The target is alkyltransferase-like protein 1 from Ustilaginomycotina.

Target sequence: MDAEVFHARVYDLVRDIPSGKVTTYGQIAKLAGYPRHARMVGAALKYLQDTTVPWQRVVGSGGVISERGDGGEGAAHQANLLRSEGVEVVPAQSDRGRWRVHSFAAYAWGT

Starting nanobody, numbered sequentially along its chain: QVQLVESGGGLVQAGGSLRLSCAASGYTSSIYAMGWFRQAPGKEREGVAAMFTDIDFTLYADSVKGRFTISRDKGKNTVYLQMDSLKPEDTATYYCAADYEDERGRDRMQWGQGTQVTVSS

The predicted pose of the binder on its target:
């Protein structure tokens, strides 16, 4: 797998997500042609953030906003960016994270 | 539980080199990626480089590509960041991070304490 090609493809796909819409790491991986590599999409977006890429629009399965081991600061930032785009973000009733996109299907893109 | 300890930071003149190390301990068999972030005063933390443990896949920020190299030892519990051709803009606190799967299958992150790199002109 060519990391630079994968990286560029992921960023291009994420740029196509409209404001007010979201998708999952798994859906981006599928669209990039690497359906088993959702974790690599996560890495491309969080280790090497480009401020021109709307990374906030990519969330976990079911709309869960990923925790980042920082006491919730990064997840709260993503939640606030999504809210500013008109996406409803609510407390999660899950041990996978503290925030989730409410009614994920209503905001879903690319499915 | 995973613990990360960074070392190798310091003061160096522009054009010089440093090698950062990050040793992972604890439940290290579940680590699937390790990498480096940095944060300069007044700036947001940014990703620098990352690598996966089970596949040959590395990522570099455009600003460091060709100058920095991420690698790991054969034991796969220590990652390194070789930093060559250092510039004053590389001055930051460098943080190691690990992505791991906990005992319930959840994706988690752990951070090191940070190590200071200062590049003087």
């Amino acid at each position: 797998m060519d990391a630079e090609v994968f990286h560029a493809r992921v960023y291009d796909l994420v740029r196509d997500i409209p404001s007010g819409k979201v998708t999952t790491y798994g859906q981006i991986a599928k669209l990039a042609g690497y359906p088993r590599h959702a974790r690599m999409v996560g890495a491309a977006l969080k280790y090497l953030q480009d401020t021109t890429v709307p990374w906030q629009r990519v969330v976990g399965s079911g709309g869960v906003i990923s925790e980042r081991g920082d006491g919730g600061e990064g997840a709260a930032h993503q939640a606030n960016l999504l809210r500013s785009e008109g996406v409803e973000v609510v407390p999660a009733q899950s041990d996978r994270g503290r925030w989730r996109v409410h009614s994920f299907a209503a905001y879903a893109w690319g499915t | 539980q995973v613990q990360l300890v960074e070392s190798g930071g310091g003061l160096v003149q522009a054009g010089g080199s440093l090698r950062l190390s990050c040793a992972a301990s604890g439940y290290t068999s579940s680590i699937y990626a390790m990498g480096w972030f940095r944060q300069a005063p007044g700036k947001e933390r940014e990703g620098v480089a990352a690598m996966f443990t089970d596949i040959d896949f590395t990522l570099y920020a455009d600003s460091v590509k060709g100058r920095f190299t991420i690698s790991r030892d054969k034991g796969k519990n220590t990652v390194y960041l070789q930093m060559d051709s250092l510039k004053p803009e590389d001055t930051a606190t460098y943080y190691c991070a690990a992505d791991y799967e906990d005992e319930r299958g959840r994706d988690r992150m752990q951070w090191g304490q940070g190590t200071q790199v200062t590049v003087s002109s």

All structures and binding outcomes here are computed predictions, not measurements.

## Trial 1: Two charged CDR3 residues

The starting nanobody, the first baseline, receives Asp99Ile/Arg106Lys. Its Asp99 forms a salt bridge with target Lys46 and a hydrogen bond with target Tyr47, while its Arg106 pairs with target Asp95. Computed binding goes down sharply. Lys106 keeps the pairing, but Ile99 trades both polar bonds for packing on target Ala43 and Tyr47, probably the costlier change.

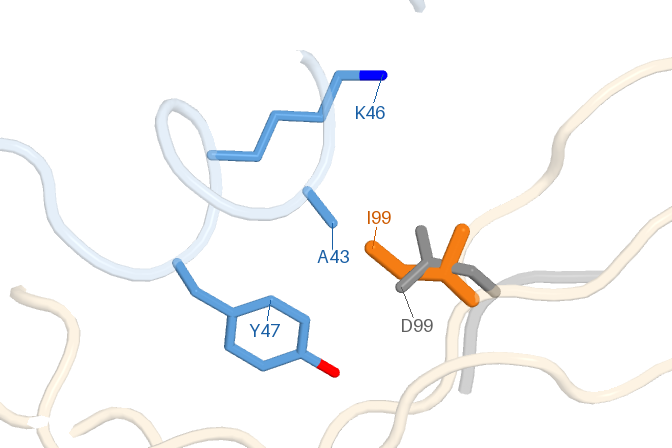
Asp99Ile beside target Ala43, Lys46 and Tyr47, with the old side chain gray, the new one orange and target residues blue. These views use one predicted model apiece and draw its polar contacts as dashes; only those that persist from model to model count as bonds in the text.

## Trial 2: Positions 52, 108 and 109

The swaps are Phe52Leu/Arg108Tyr/Met109Val. Phe52 covers target Arg39, Met40 and Ala43, Arg108 grazes target Asp95, and Met109 lies against target Lys46 and Arg68. Computed binding falls steeply. Leu52 retains only Met40, Val109 scarcely reaches its partners, and Tyr108 has no stable contact, suggesting uncompensated loss of packing.

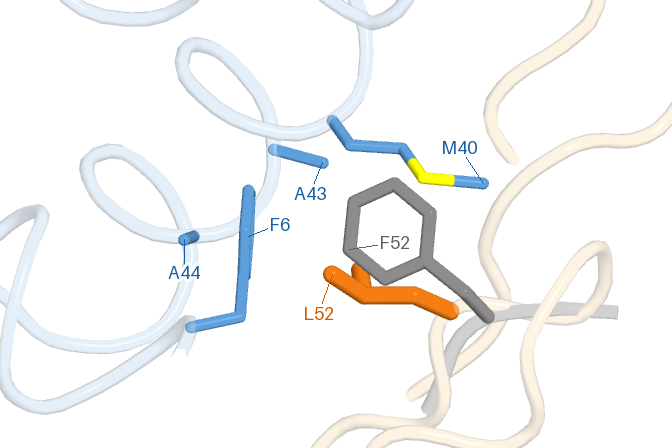
Phe52Leu near target Met40 and Ala43, with the old binder laid onto the new pose.

## Trial 3: A swap in each CDR

In Gly35Ala/Phe57Met/Asp107Gly, the original glycine brushes target Tyr47, the phenylalanine rests on target Met1, Ala3, Phe6 and Met40, and the aspartate pairs with target Arg39. The result is a large drop in computed binding. No reliable pose emerges, so contacts cannot explain it.

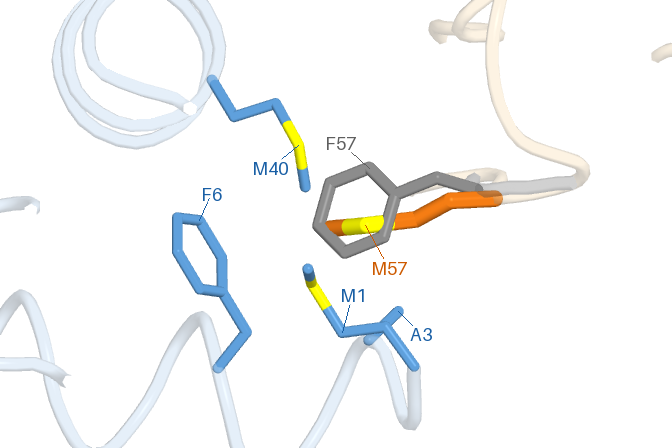
Phe57Met among target Met1, Ala3, Phe6 and Met40.

## Trial 4: Positions 52, 106 and 109

Phe52Asp/Arg106Lys/Met109Thr alters the ring over target Met40, a partner of target Asp95 and the methionine against target Lys46 and Arg68. Computed binding goes far down, and the pose is uncertain. Removing two nonpolar contacts together may be too much for this baseline.

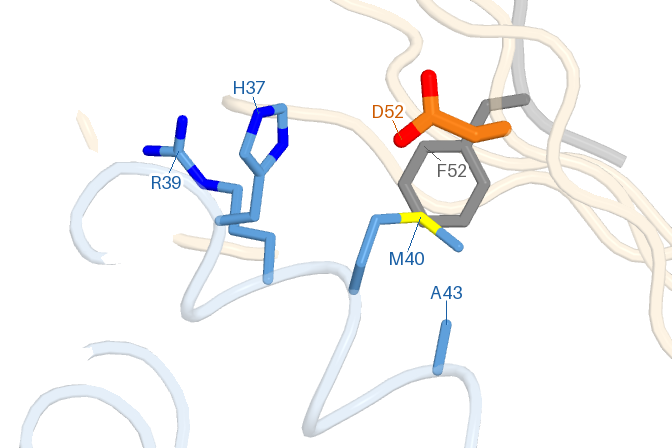
Phe52Asp near target Arg39, Met40 and Ala43.

## Trial 5: Two amides

Tyr32Asn/Asp99Gln replaces a ring lying on target Arg39 and the acid bonded to target Lys46 and Tyr47. Computed binding drops heavily. The binder cannot be placed with confidence, but a neutral glutamine cannot form the Lys46 salt bridge, which may contribute.

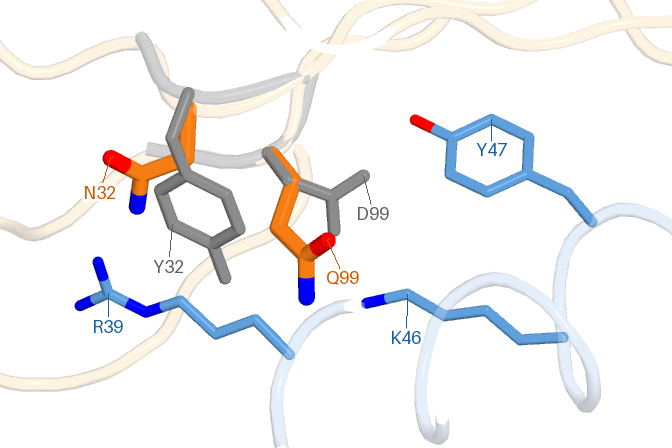
Asp99Gln/Tyr32Asn near target Arg39, Lys46 and Tyr47, with the variant laid onto the baseline pose.

## Trial 6: Aliphatic swaps in CDR2

Next comes Ala50Val/Phe52Leu/Leu59Val. Ala50 touches target Tyr47, Phe52 covers target Arg39, Met40 and Ala43, and Leu59 meets target His7, Ala43 and Ala44. Computed binding goes down. Val50 keeps its contact, but Leu52 holds only Met40, and Val59 exchanges both alanines for target Leu48. Thinner coverage of this target helix is a likely cause.

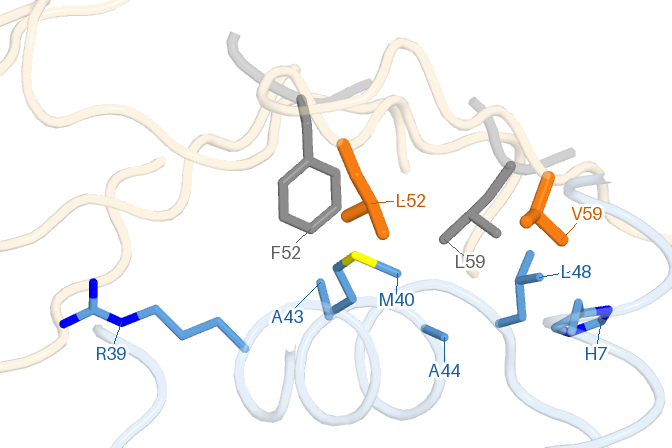
Phe52Leu/Leu59Val with target His7, Arg39, Met40, Ala43, Ala44 and Leu48.

## Trial 7: Positions 35 and 57

Gly35Glu/Phe57Ile puts an acid where glycine skims target Tyr47 and removes the ring against target Phe6 and Met40. Computed binding sinks far below the baseline. Without a dependable pose, crowding at binder position 35 and lost aromatic packing remain conjectures.

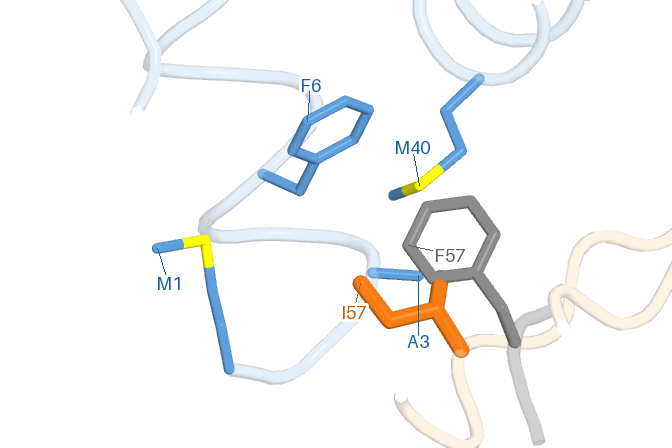
Phe57Ile among target Met1, Ala3, Phe6 and Met40.

## Trial 8: One carbon fewer, one more

Leu59Val/Asp99Glu shortens the leucine on target His7, Ala43 and Ala44 and lengthens the acid bonded to target Lys46 and Tyr47. Computed binding goes down steeply. Glu99 keeps the salt bridge without the hydrogen bond, and Val59 leaves the alanines for Tyr47. Conserving chemical character apparently does not conserve fit.

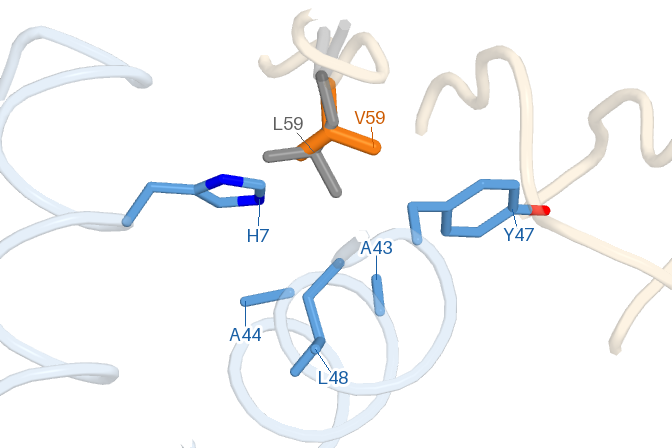
Leu59Val near target His7, Ala43, Ala44 and Tyr47.

## Trial 9: Relocating an acid

Asp107Trp/Met109Asp changes a salt-bridge partner of target Arg39 and the residue against target Lys46 and Arg68. Computed binding declines. Trp107 lies on target Tyr25, Ala38 and Arg39, while Asp109 pairs with Lys46 and bonds to the backbone of target Gly69. These gains seem not to repay the lost bridge and binder Trp111's lost hydrogen bond to the Arg68 backbone.

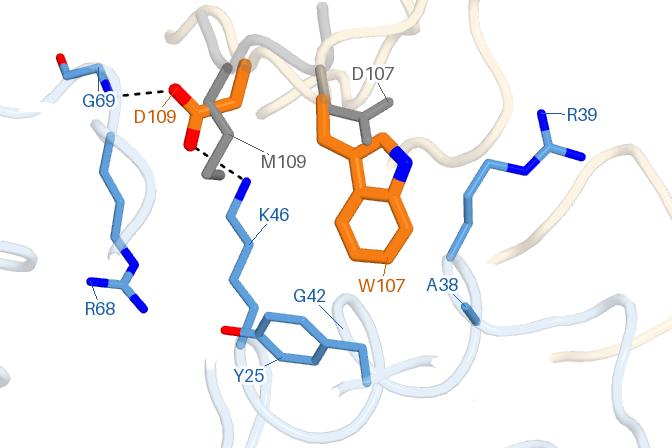
Asp107Trp/Met109Asp with target Tyr25, Arg39, Lys46, Arg68 and Gly69.

## Trial 10: Positions 104 and 109

The swaps are Arg104Ser/Met109Ile, where the arginine pairs with target Asp95 and the methionine leans on target Lys46 and Arg68. A large fall in computed binding follows, with no trustworthy pose. Either the missing charge or the stiffer, branched side chain could be responsible.

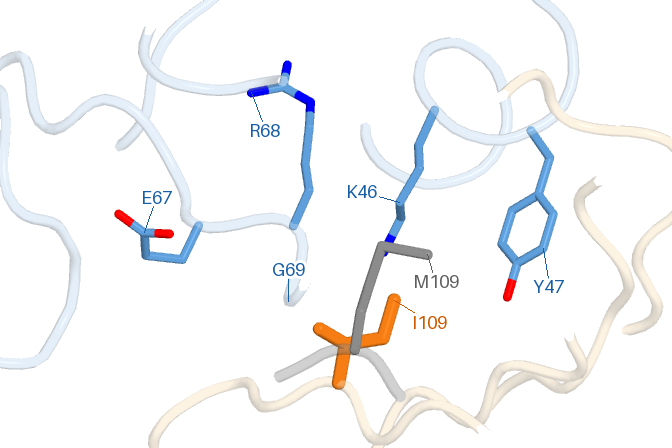
Met109Ile near target Lys46 and Arg68.

## Trial 11: Two aromatic sites

Tyr32Arg/Phe52His replaces two rings that both touch target Arg39. Computed binding goes down sharply. The pose is unresolved, though a new arginine beside Arg39 would plausibly be repelled.

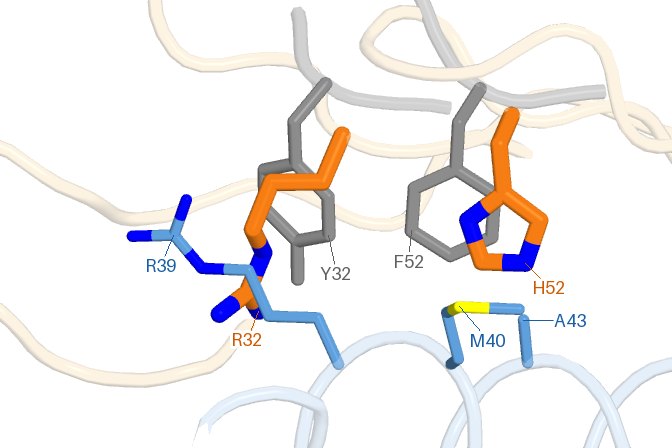
Tyr32Arg/Phe52His near target Arg39, Met40 and Ala43.

## Trial 12: Positions 58, 99 and 107

Thr58Tyr/Asp99Asn/Asp107Glu changes a threonine grazing target Ala3 and the acids paired with target Lys46 and Arg39. Computed binding moves down. Tyr58 remains peripheral and Glu107 keeps its bridge, while Asn99 bonds to target Tyr47 but cannot pair with Lys46. That lost charge is a likely cause, although binder Phe52 also slips off Arg39.

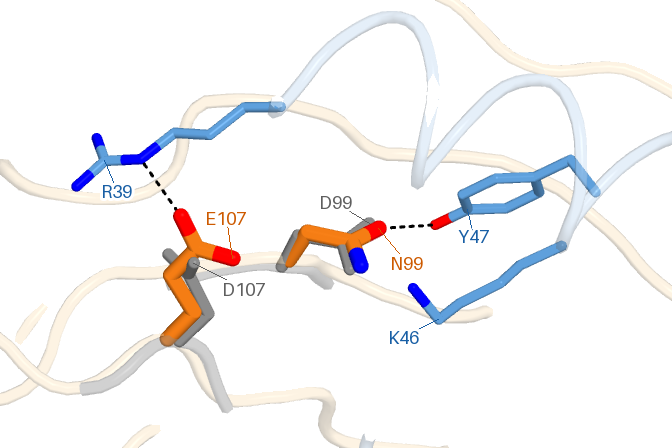
Asp99Asn/Asp107Glu beside target Arg39, Lys46 and Tyr47.

## Trial 13: Three polar replacements

Gly35Gln/Phe57His/Arg106Asp affects the glycine near target Tyr47, the ring on target Phe6 and Met40, and an arginine paired with target Asp95. Computed binding drops a long way. No pose is reliable, but an acid facing Asp95 could turn attraction into repulsion.

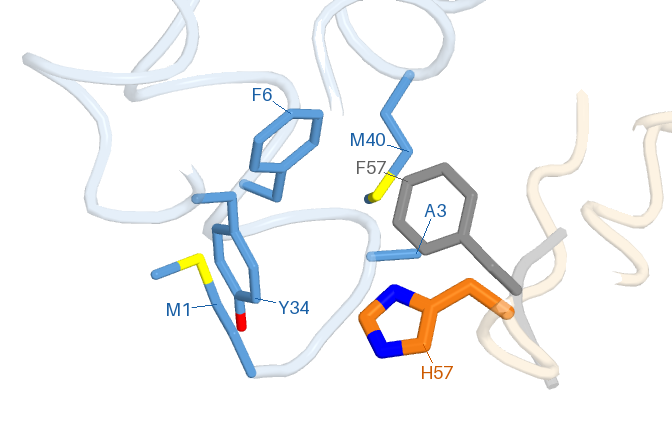
Phe57His among target Met1, Ala3, Phe6 and Met40.

## Trial 14: Two light contacts

Gly35Val/Arg108Lys changes residues that only brush target Tyr47 and Asp95, respectively. Computed binding goes far down. Lys108 makes no lasting contact, and Val35 presses on Tyr47, while binder Ala50 loses that ring and binder Asp99 loses its bridge to target Lys46. The added bulk probably disturbs its neighbors.

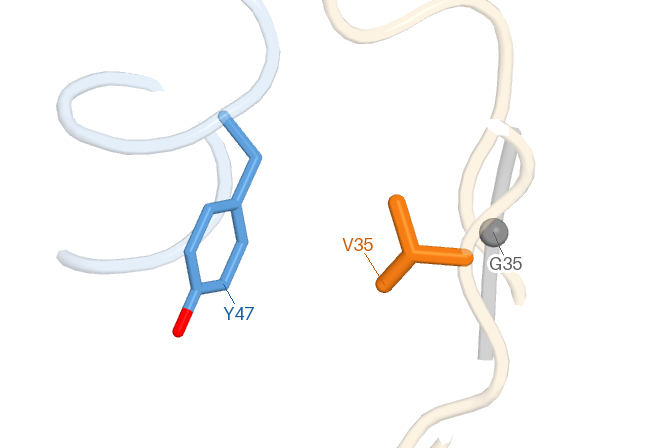
Gly35Val beside target Tyr47.

## Trial 15: Positions 50, 57 and 59

The swaps are Ala50Gly/Phe57Trp/Leu59Ile. Ala50 touches target Tyr47, Phe57 covers target Met1, Ala3, Phe6 and Met40, and Leu59 meets target His7, Ala43 and Ala44. Computed binding goes up, and this design becomes the baseline.

Trp57 keeps the old ring's contacts and adds packing and a hydrogen bond to His7. Ile59 reaches Tyr47 as Gly50 withdraws from it. Elsewhere, binder Ser63 bonds to target Gln49, and binder Asp99 loses its hydrogen bond to Tyr47. An indole offers both a broad nonpolar face and a hydrogen-bond donor, which may suit this patch, but no swap is tested alone.

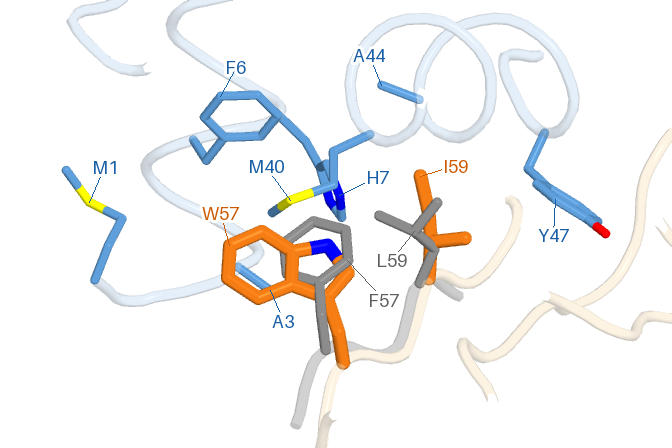
Phe57Trp/Leu59Ile with target Phe6, His7, Met40, Ala44 and Tyr47.

## Trial 16: Small residues in CDR1

Ser30Gly/Ala33Val changes two residues without stable target contacts. Computed binding rises, and both swaps join the baseline. Gly30 still makes no steady contact, and Val33 just reaches target Ala43 and Tyr47. Among several shifts elsewhere, the backbone of binder Gly47 bonds to target Gln49 and binder Lys65 pairs with target Glu4. The direct contacts explain little, so the binder may simply settle differently.

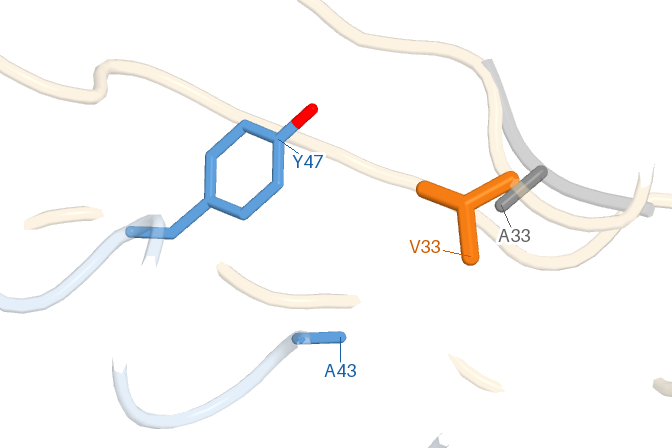
Ala33Val near target Ala43 and Tyr47.

## Trial 17: Positions 52 and 55

Phe52Asp/Ile55Gly removes the ring on target Arg39, Met40 and Ala43 and an isoleucine that now only grazes Met40. Computed binding goes up, making this the baseline.

Asp52 hardly meets Met40 and forms no salt bridge, and Gly55 has no stable contact. However, binder Val33 now rests on Met40, binder Trp57 reaches Ala43, and the backbone of binder Gly35 bonds to target Tyr47. Val33 and Trp57 seem to take over the ring's packing. Their absence may explain why Phe52Asp fares differently in trial 4, though its companion swaps differ too.

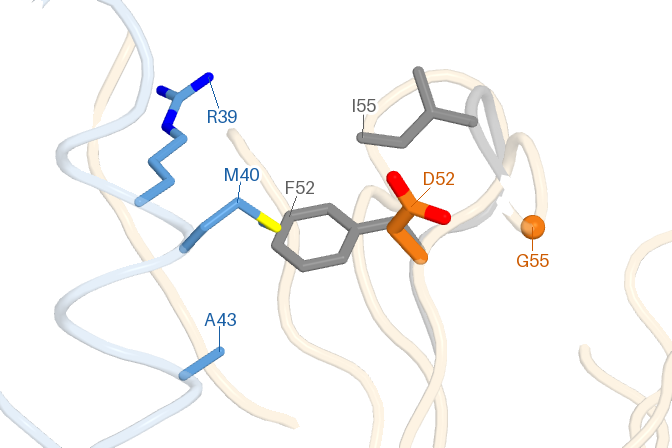
Phe52Asp/Ile55Gly near target Arg39, Met40 and Ala43.

## Trial 18: Positions 52, 59 and 107

In Asp52Thr/Ile59Pro/Asp107Leu, the outgoing Asp52 skims target Met40, Ile59 spans target His7, Ala44 and Tyr47, and Asp107 pairs with target Arg39. Computed binding falls sharply. Thr52 packs against Met40, but Pro59 keeps only Tyr47, and Leu107 touches Arg39 without balancing its charge. The lost packing and salt bridge probably both matter.

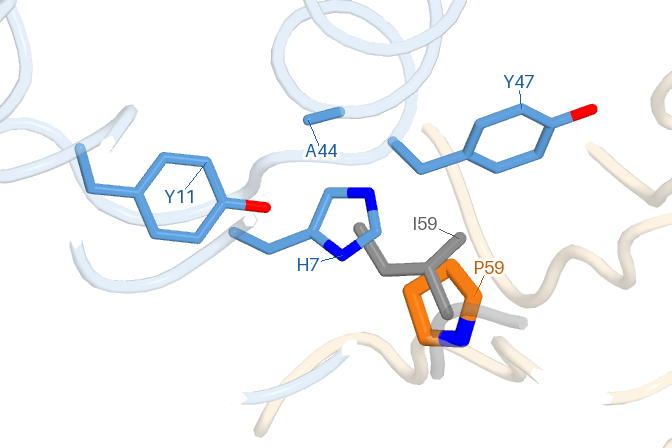
Ile59Pro near target His7, Ala44 and Tyr47.

## What the target wants

The best design comes from trial 17 and carries Ser30Gly/Ala33Val/Ala50Gly/Phe52Asp/Ile55Gly/Phe57Trp/Leu59Ile. Its computed binding is far above that of the start, and its interface is confidently predicted.

Final sequence: QVQLVESGGGLVQAGGSLRLSCAASGYTSGIYVMGWFRQAPGKEREGVAGMDTDGDWTIYADSVKGRFTISRDKGKNTVYLQMDSLKPEDTATYYCAADYEDERGRDRMQWGQGTQVTVSS

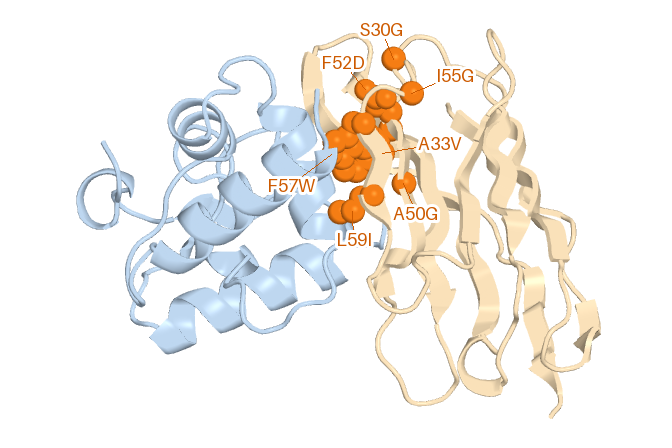
The final complex, with the target pale blue, the binder pale orange and side chains that differ from the start as orange spheres.

The predictions favor a nonpolar core against the target's helices: tryptophan at binder position 57 for target Phe6, His7, Met40 and Ala43, isoleucine at 59 for target His7, Ala44 and Tyr47, and valine at 33 for Met40. With these present, positions 52 and 55 can be small. Binder Tyr32, Phe37, Met109 and Trp111 extend the packing to target Arg39, Lys46, Arg68 and Gly69.

Around that core, they favor complementary charges: binder Asp99 for target Lys46, binder Glu101 and Asp107 for target Arg39, and binder Arg104 and Arg106 for target Asp95. They disfavor any side chain at binder position 35, smaller replacements for the ring at 57, shortening 59 or 109, and trading salt bridges for nonpolar contact. Because every trial combines swaps, each of these preferences is an inference.